# Designing a minibinder against a nuclease domain-containing protein

The target was a nuclease domain-containing protein from Rhodobacterales.

Target sequence: MSYYNPHLMTKVVSSHIMKAANGKPCTLRIASFYPGHTCSSDDTTVGCHLSAGGKGTSTKETVLAVSFGCKACHDILDGRDWKRTEYIKEKYPMAFMERVLSSLIETQAMLVDDGLIVVPGAKILRSY

Starting binder: MSEESKPSFKRFDKLVKKAEEAVEILVKNDPDAQDAAEELKEFIKSMKEEGEKFKKKVEKKRRS

Backbone model:
């Protein structure tokens, strides 16, 4: 038992997680909260780090707090699109928080489906 | 507008609970993922705290 290769039991690899976003549909889907705005095309989808207080750095490669965000949603999440970010957080603060949490859960399910997260009983986690 | 924007705290609480359960399963079954799971715990905790602040704001408004 102690001779088990932990890399075989642990499939969480940050570089693969961020690359898993390529071509995926946006799970973040926060852009549509702003009137007349919408998600960018799926080919813009990247791994988006979800940070508790902006403490995340660009070098965090082993993170599970990720969502798959298109360019429009990623810019809103990170506050680069400050006008839409402020609007959404002011008008729909609870719905925004719910959408971000939903995106985390949806993204985790996709990572499990891709085999990038392997949890004993993963079928139970997904089958609920 | 308060009727349409009347928050469903139950949905938010359910989402927080689901996220917390996913972290617990991951940490329990893969101790080598603990650093990544810690970041996820911190994110979920911050979202829970933001939600609680919003709930208190709504509760204060109702009493006033």
């Amino acid at each position: 038992m102690s001779y088990y290769n932990p890399h075989l039991m642990t499939k969480v690899v940050s570089s693969h997680i961020m690359k898993a976003a390529n071509g995926k549909p946006c799970t973040l889907r926060i852009a549509s909260f702003y009137p007349g705005h919408t998600c960018s095309s799926d080919d813009t989808t990247v791994g988006c780090h979800l940070s508790a207080g902006g403490k995340g750095t660009s070098t965090k490669e082993t993170v599970l707090a990720v969502s798959f965000g298109c360019k429009a949603c990623h810019d809103i999440l990170d506050g680069r699109d400050w006008k839409r970010t402020e609007y959404i957080k002011e008008k729909y603060p609870m719905a925004f928080m719910e959408r971000v949490l939903s995106s985390l859960i949806e993204t985790q399910a996709m990572l499990v489906d891709d085999g990038l997260i392997v949890v004993p009983g993963a079928k139970i986690l997904r089958s609920y | 507008m308060s009727e349409e924007s009347k928050p469903s705290f139950k949905r938010f609480d359910k989402l927080v609970k689901k996220a917390e359960e996913a972290v617990e399963i991951l940490v329990k079954n893969d101790p080598d993922a603990q650093d990544a799971a810690e970041e996820l715990k911190e994110f979920i905790k911050s979202m829970k705290e933001e939600g609680e602040k919003f709930k208190k704001k709504v509760e204060k408004k109702r009493r006033s």

All structures and binding changes described here were computed by a model, not measured.

## The middle of helix 2 and the length of helix 1

Trial 1 put serine in place of the binder's Phe43 and was predicted to bind far more weakly than the starting design. From the middle of helix 2, the phenyl ring had rested against the target's Leu50, Val100 and Leu104. The variant could not be placed reliably on the target, but a small polar side chain presumably left this hydrophobic patch uncovered. The starting sequence remained the working design.

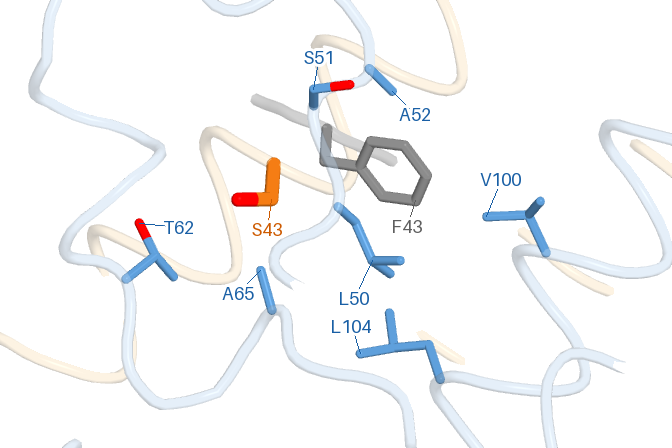
Serine (orange) in place of Phe43 (gray), with target residues including Leu50, Val100 and Leu104 in blue. In every panel, a dashed line is a polar contact in that particular model; some don't hold up in repeat predictions, and the text doesn't count them.

Trial 2, with alanine in place of Ser8 and lysine in place of Glu21, scored below the working design. In the opening loop, position 8 exchanged a glancing contact with the target's Glu98 for packing against Met94, while position 21 in helix 1 had no stable partner either way. The target's Leu101 gained the binder's Val16 but lost Phe12 and Met47. That rearrangement may have been costly, and both mutations were dropped.

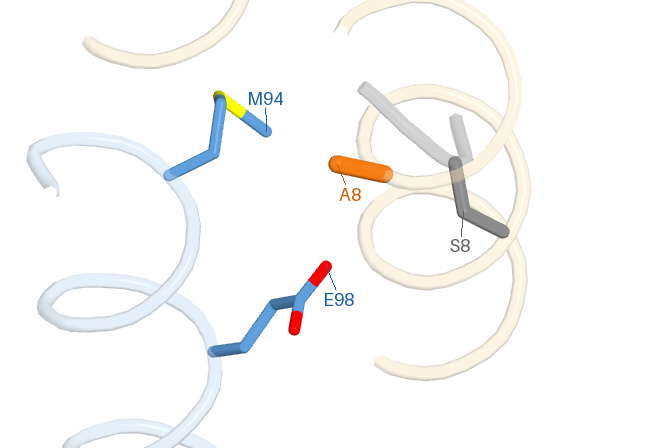
Alanine in place of Ser8, near the target's Met94 and Glu98.

In trial 3, isoleucine in place of Leu26 and leucine in place of Phe43 were disfavored by the calculation. Ile26, in helix 1, settled against the target's Leu64 and Ile117, where leucine had made little contact. Leu43 kept the target's Leu50 but met Ala52 and Ala65 instead of Val100 and Leu104, and the binder's Met47 lost the target's Met97. Removing the ring was a plausible cause, although the pairing left this unproven. Neither mutation was kept.

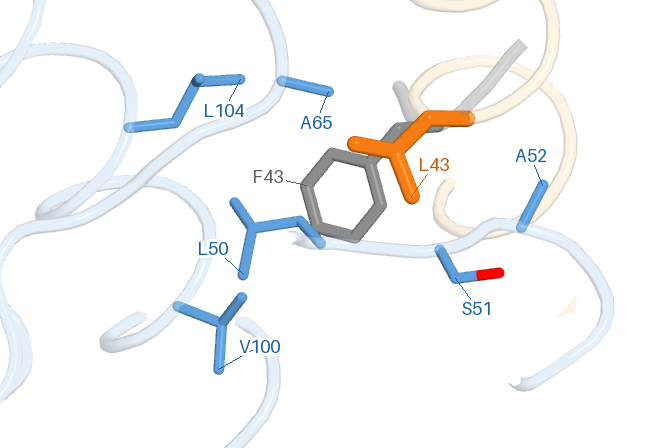
Leucine in place of Phe43, among the target's Leu50, Ala52, Ala65, Val100 and Leu104.

Trial 4 introduced alanine in place of Arg11 and valine in place of Ile25, which together were predicted to weaken binding. Arg11 had lain against the target's Glu98, which alanine hardly reached. Position 25 shifted from the target's Val119 to Ile124, and the binder's Ala36 lost the target's Leu64. Shortening either helix 1 side chain could have removed useful packing, and the working design was unchanged.

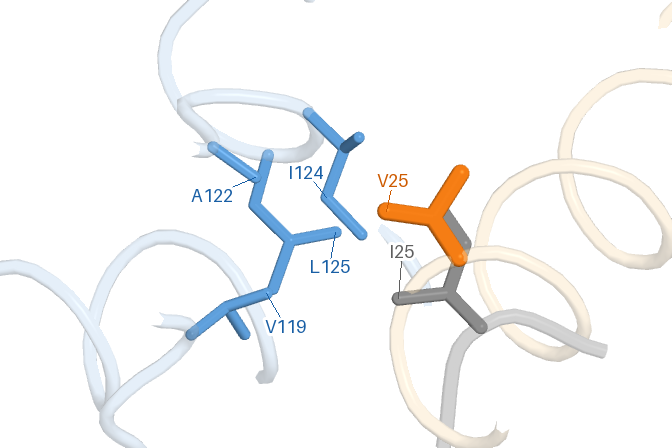
Valine in place of Ile25, with the target's Val119, Ala122, Ile124 and Leu125.

## Helix 2 along the target's loops, and sites on helix 1

Trial 5 combined glutamate in place of Ala19 with isoleucine in place of Glu39 and scored below the working design. In helix 1, Glu19 reached the target's Leu104 and hydrogen-bonded to Gln108. In helix 2, position 39 gave up a hydrogen bond to the target's His49 and contact with Lys60, touching Thr62 instead. The binder's Ile25 also lost the target's Val119. The new contacts apparently did not repay these losses, and the pair was discarded.

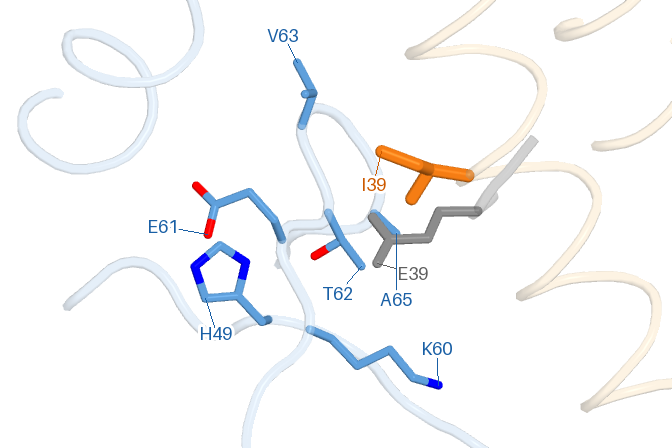
Isoleucine in place of Glu39, near the target's His49, Lys60 and Thr62.

Tyrosine in place of Phe43, in trial 6, scored about level with the working design and was not adopted. The new ring kept the target's Leu50 and Val100 and exchanged Leu104 for Ser51. Taken with serine and leucine, this suggested that the site suited a large aromatic side chain and had room for a hydroxyl without profiting from it.

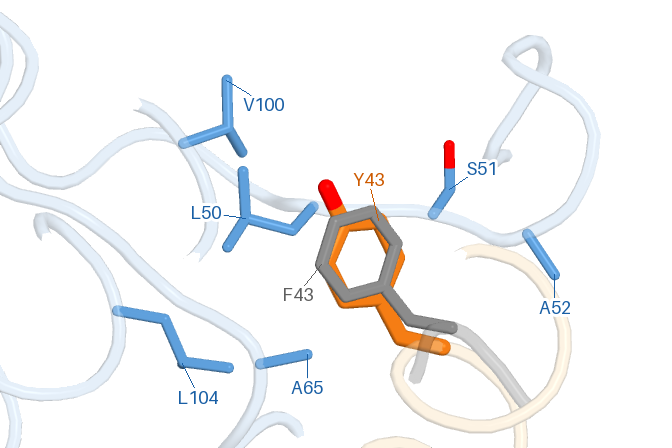
Tyrosine in place of Phe43, with the target's Leu50, Ser51, Val100 and Leu104.

Trial 7 tested glutamine in place of Glu39 and was predicted to bind more weakly. Glutamine still lay against the target's Lys60, but the hydrogen bond to His49 disappeared. Because glutamine has nearly the shape of glutamate without its charge, the result pointed to a role for the carboxylate near this histidine and lysine. Glu39 stayed.

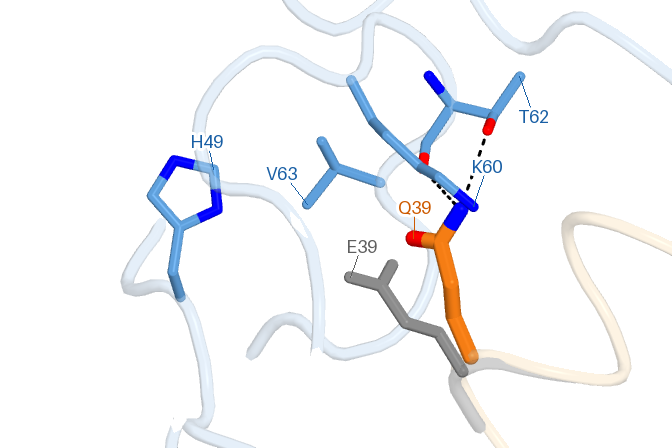
Glutamine in place of Glu39, beside the target's His49, Lys60, Thr62 and Val63.

In trial 8, tyrosine in place of Arg11 and phenylalanine in place of Ile44 were strongly disfavored by the calculation and set aside. Arg11 had contacted the target's Glu98, while Ile44 in helix 2 had only grazed the target's Leu104. No dependable structure of the new complex emerged, so contacts could not explain the result. Losing a positive charge beside a glutamate and crowding the helix with a bulky ring were both possible causes.

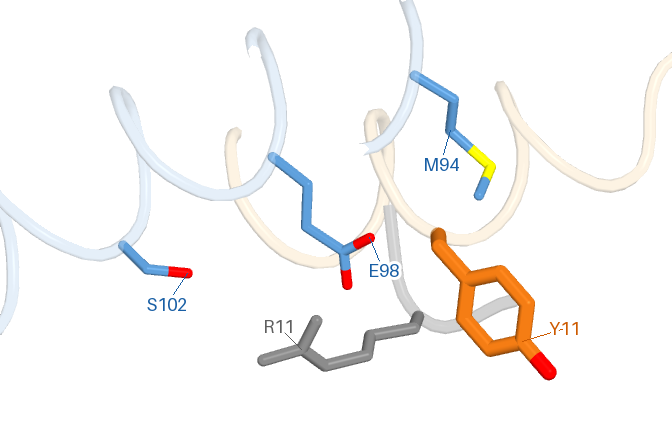
Tyrosine in place of Arg11, with the target's Met94, Glu98 and Ser102.

## Helix 1 and the target's C-terminal region

Trial 9 put isoleucine in place of Ala22 and glycine in place of Ser46 and was predicted to bind more tightly. Ala22 had lacked a lasting contact, whereas isoleucine reached from helix 1 to the target's Ile105 and Gln108. In helix 2, Gly46 largely let go of the target's Ala52, but the binder's Met47 took up that residue and Phe43 gained the target's Ala65. Filling a gap at position 22 and making room at position 46 could each have helped. Both mutations entered the working design.

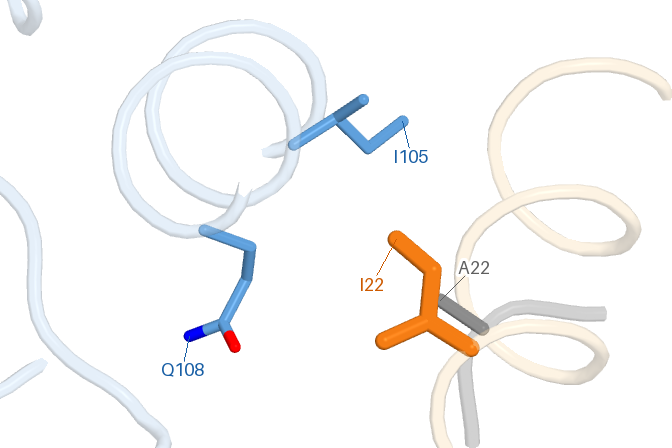
Isoleucine in place of Ala22, with the target's Ile105 and Gln108.

In trial 10, isoleucine in place of Leu26 and asparagine in place of Asp30 were predicted to strengthen binding. Both old residues had only skimmed the target. Ile26 now sat against the target's Ile117, while Asn30, in the loop between the binder's helices, met the target's Ile117 and Val118 and hydrogen-bonded to the Val118 backbone. An amide can donate a hydrogen bond where a carboxylate cannot, which may have suited this nonpolar stretch. Both were carried forward, including the Ile26 discarded in trial 3, though their separate contributions were unknown.

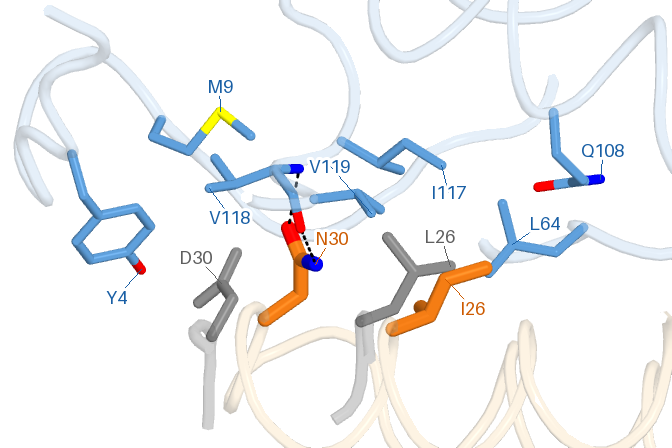
Asparagine in place of Asp30 and isoleucine in place of Leu26, near the target's Leu64, Ile117, Val118 and Val119.

## The hydrophobic face and its margins

Trial 11, with phenylalanine in place of Leu40 and glutamine in place of Met47, left predicted binding about the same. On helix 2, Phe40 kept the target's Leu64 and Leu104 and traded Ala65 for Gln108. Met47 had spanned the target's Met97, Val100 and Leu101, of which glutamine retained only Leu101. Gains elsewhere, including the binder's Glu21 and Ile22 against the target's Ile124, may have offset this. Neither mutation was retained.

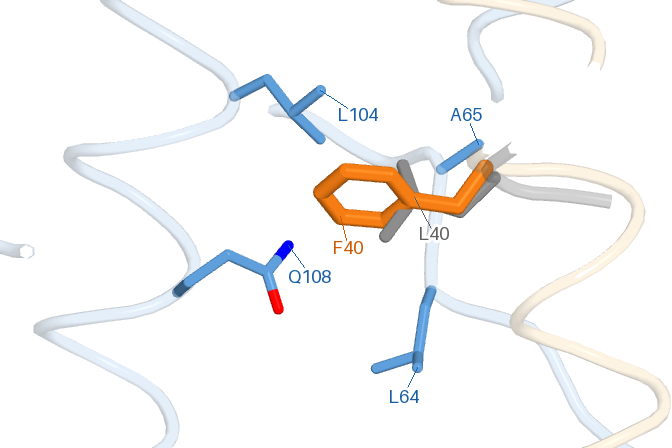
Phenylalanine in place of Leu40, among the target's Leu64, Ala65, Leu104 and Gln108.

Trial 12 tested lysine in place of Glu21 alone, and the calculation showed no clear preference. Neither side chain held a steady contact with the target, which probably explained why reversing the charge mattered so little. The working design kept Glu21.

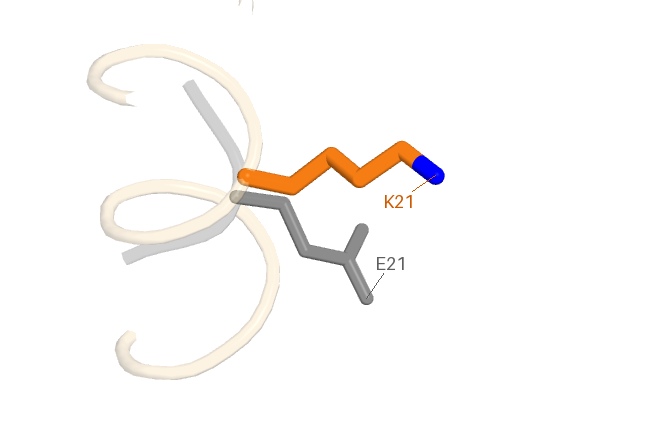
Lysine in place of Glu21, with no target residue near enough to be drawn.

Valine in place of Ile26 and tyrosine in place of Phe54, in trial 13, scored on a par with the working design. The shorter valine only brushed the target's Ile117. Late in helix 2, Tyr54 stayed on the target's Pro93 and Met94 but lost Met97. The thinner contacts were not reflected in the outcome, and the pair was not taken up.

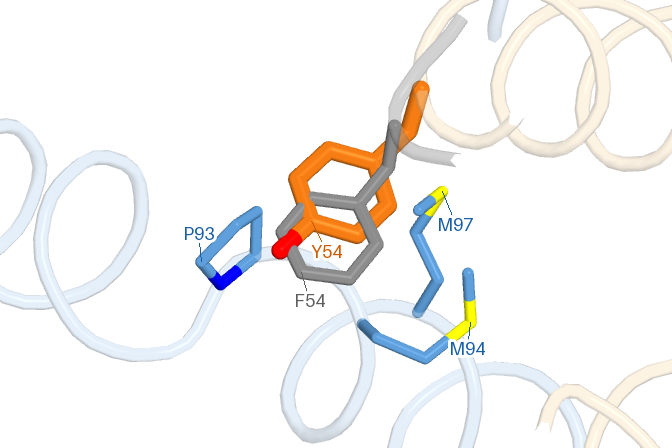
Tyrosine in place of Phe54, with the target's Pro93, Met94 and Met97.

In trial 14, alanine in place of Ser8 made no appreciable difference to predicted binding, and serine stayed. It had no regular partner, and alanine made only faint contact with the target's Met94. The target's Leu101 again gained the binder's Val16 and lost Met47, but this time it did not lose Phe12. Each mutation from trial 2 had thus been neutral alone, although in a newer working design.

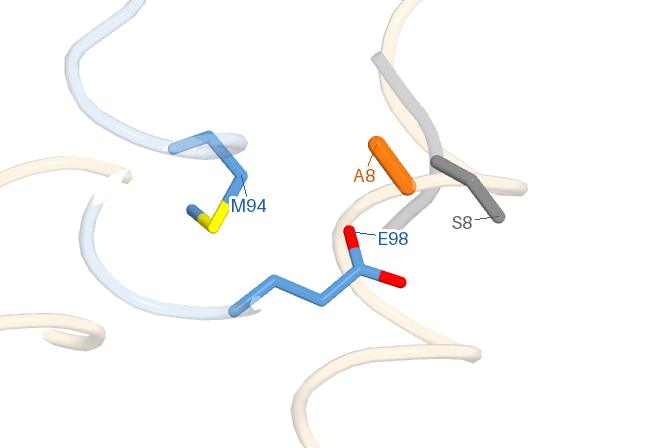
Alanine in place of Ser8, beside the target's Met94 and Glu98.

Trial 15 paired valine in place of Leu40 with methionine in place of Phe54 and was predicted to bind more weakly. Val40 kept the target's Leu64 and Ala65 but fell short of Leu104, which both leucine and phenylalanine had reached. Met54 preserved the old ring's partners, and the target's Val100 passed from the binder's Met47 to Phe43. Lost reach at position 40 was a reasonable explanation, but the missing ring at position 54 could also have mattered. Both mutations were rejected.

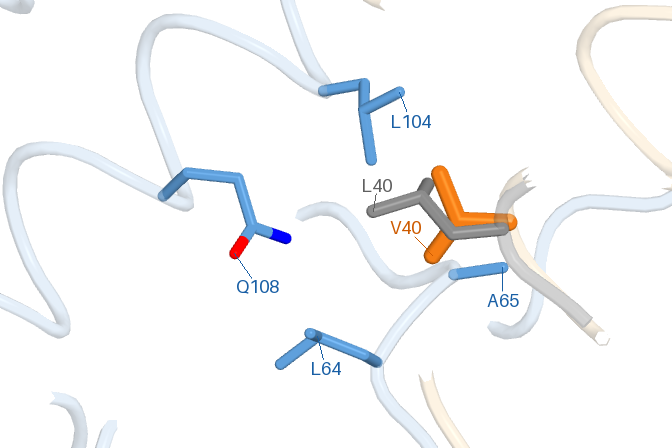
Valine in place of Leu40, with the target's Leu64, Ala65, Leu104 and Gln108.

Trial 16 brought glutamine in place of Met47 and aspartate in place of Glu50 and scored much like the working design, which was retained. Gln47 again held the target's Leu101 while losing Met97 and Val100, and either acid at position 50 of helix 2 scarcely reached the target's Met97. Together with trial 11, this suggested that the binder's Met47 mattered less than its broad contacts implied.

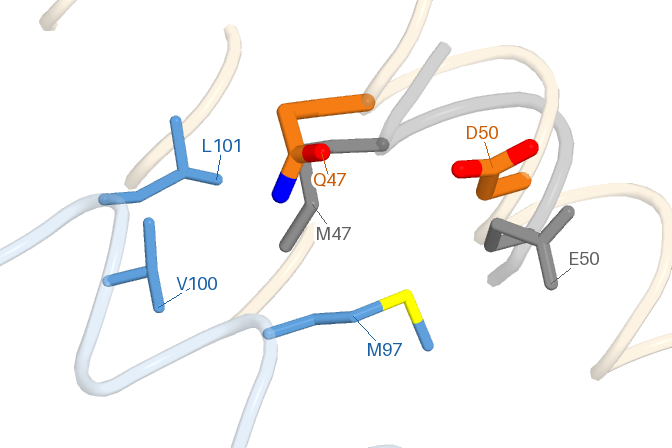
Glutamine in place of Met47 and aspartate in place of Glu50, near the target's Met97, Val100 and Leu101.

## The connecting loop and its flanking helices

Leucine in place of Ala33, in trial 17, scored above the working design. From the binder's connecting loop, alanine had only grazed the target's Val12, whereas leucine nestled against Val13. The binder's Ala36 lost the target's Thr62, and Glu39 lost the target's Val63 and Ala65, but burying more nonpolar surface at the loop seemed to outweigh this. As the sole mutation, Leu33 could be credited with the gain, and it joined the working design.

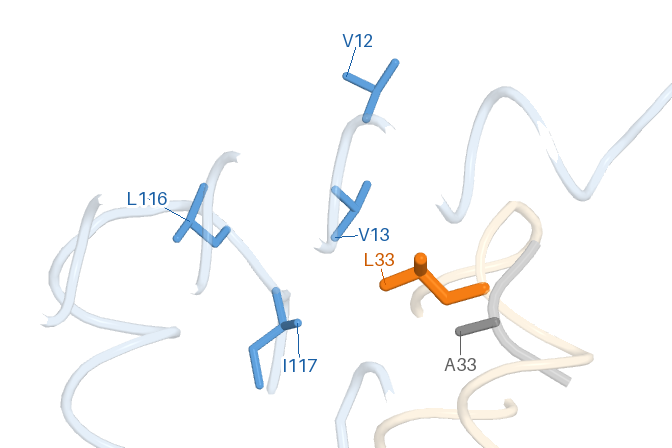
Leucine in place of Ala33, among the target's Val12, Val13, Leu116 and Ile117.

In trial 18, glutamate in place of Lys18 and leucine in place of Ile25 were neither favored nor disfavored by the calculation. Lys18 in helix 1 had lain along the target's Ile105 and Ile124, hydrogen-bonding to the Ile124 backbone and to Ser127, and glutamate lost nearly all of this. Leu25 kept the target's Val119 and added Pro120, while the binder's Ile22 and Ile26 gained the target's Gln108 and Leu64, respectively. Gains and losses may have cancelled, and the pair was not kept.

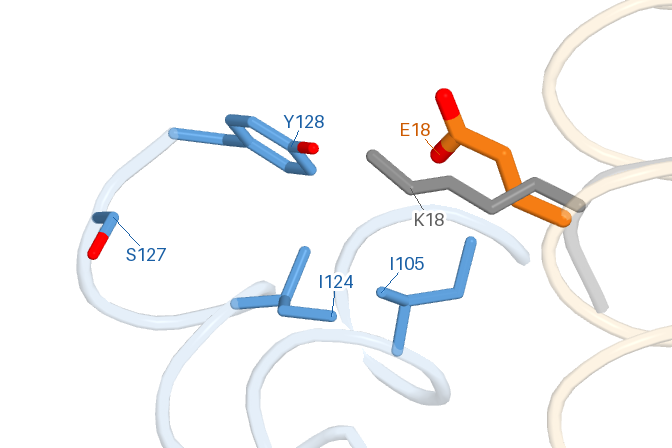
Glutamate in place of Lys18, with the target's Ile105, Ile124, Ser127 and Tyr128.

Trial 19 put aspartate in place of Glu39 and was predicted to bind about as tightly as the working design. By then Glu39 only skirted the target's loop from Glu61 to Val63. Aspartate tucked against the target's Thr62 and Ala65 and hydrogen-bonded to the backbone of Val63, Leu64 and Ala65. These bonds brought no clear gain, perhaps because stripping water from a carboxylate is costly, and glutamate remained.

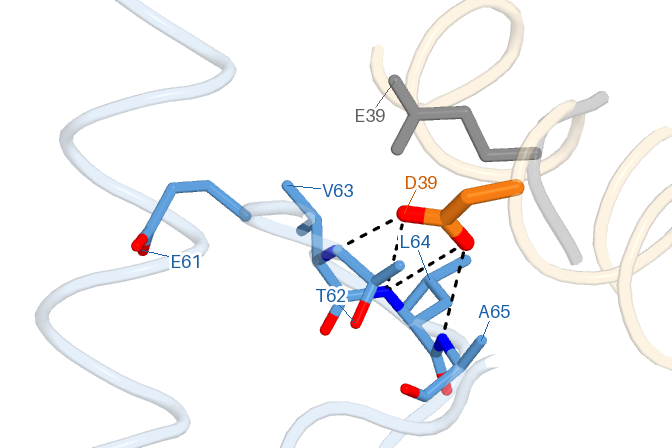
Aspartate in place of Glu39, alongside the target's residues Glu61 to Ala65.

## The interface as a whole

The best design was that of trial 17, which was predicted to bind far more tightly than the start. It carried isoleucine in place of both Ala22 and Leu26, asparagine in place of Asp30, leucine in place of Ala33 and glycine in place of Ser46.

Final binder: MSEESKPSFKRFDKLVKKAEEIVEIIVKNNPDLQDAAEELKEFIKGMKEEGEKFKKKVEKKRRS

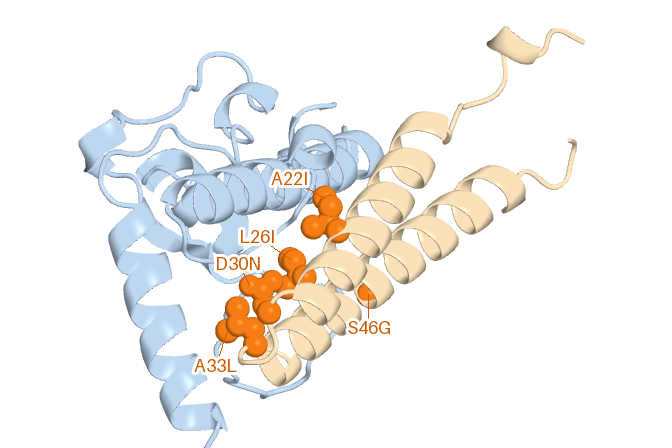
The final complex, with the target in pale blue, the binder in pale orange and the side chains that differ from the start as orange spheres.

The predictions favored a broad hydrophobic face against the target's helix from Pro93 to Gln108 and its neighboring loops. On the binder, this meant an aromatic ring at position 43 and probably a side chain at least as long as leucine at position 40. The binder's Phe9, Phe12, Leu15 and Phe54 lined the same target helix, though only Phe54 was varied. The gains came with extending this face: branched nonpolar residues at positions 22, 26 and 33, an amide at position 30 for the target's Val118 backbone, and an accompanying glycine at position 46. Of these, only Leu33 was tested alone.

Among the binder's charged sites, the predictions favored an acid at position 39 and appeared to favor Arg11, which formed a salt bridge with the target's Glu98 in the final model. Binder positions 8, 21 and 47 tolerated the alternatives tried in later working designs. The clearest changes to avoid were a small polar residue at position 43 and loss of the charge at position 39, along with the combination of aromatic residues at positions 11 and 44.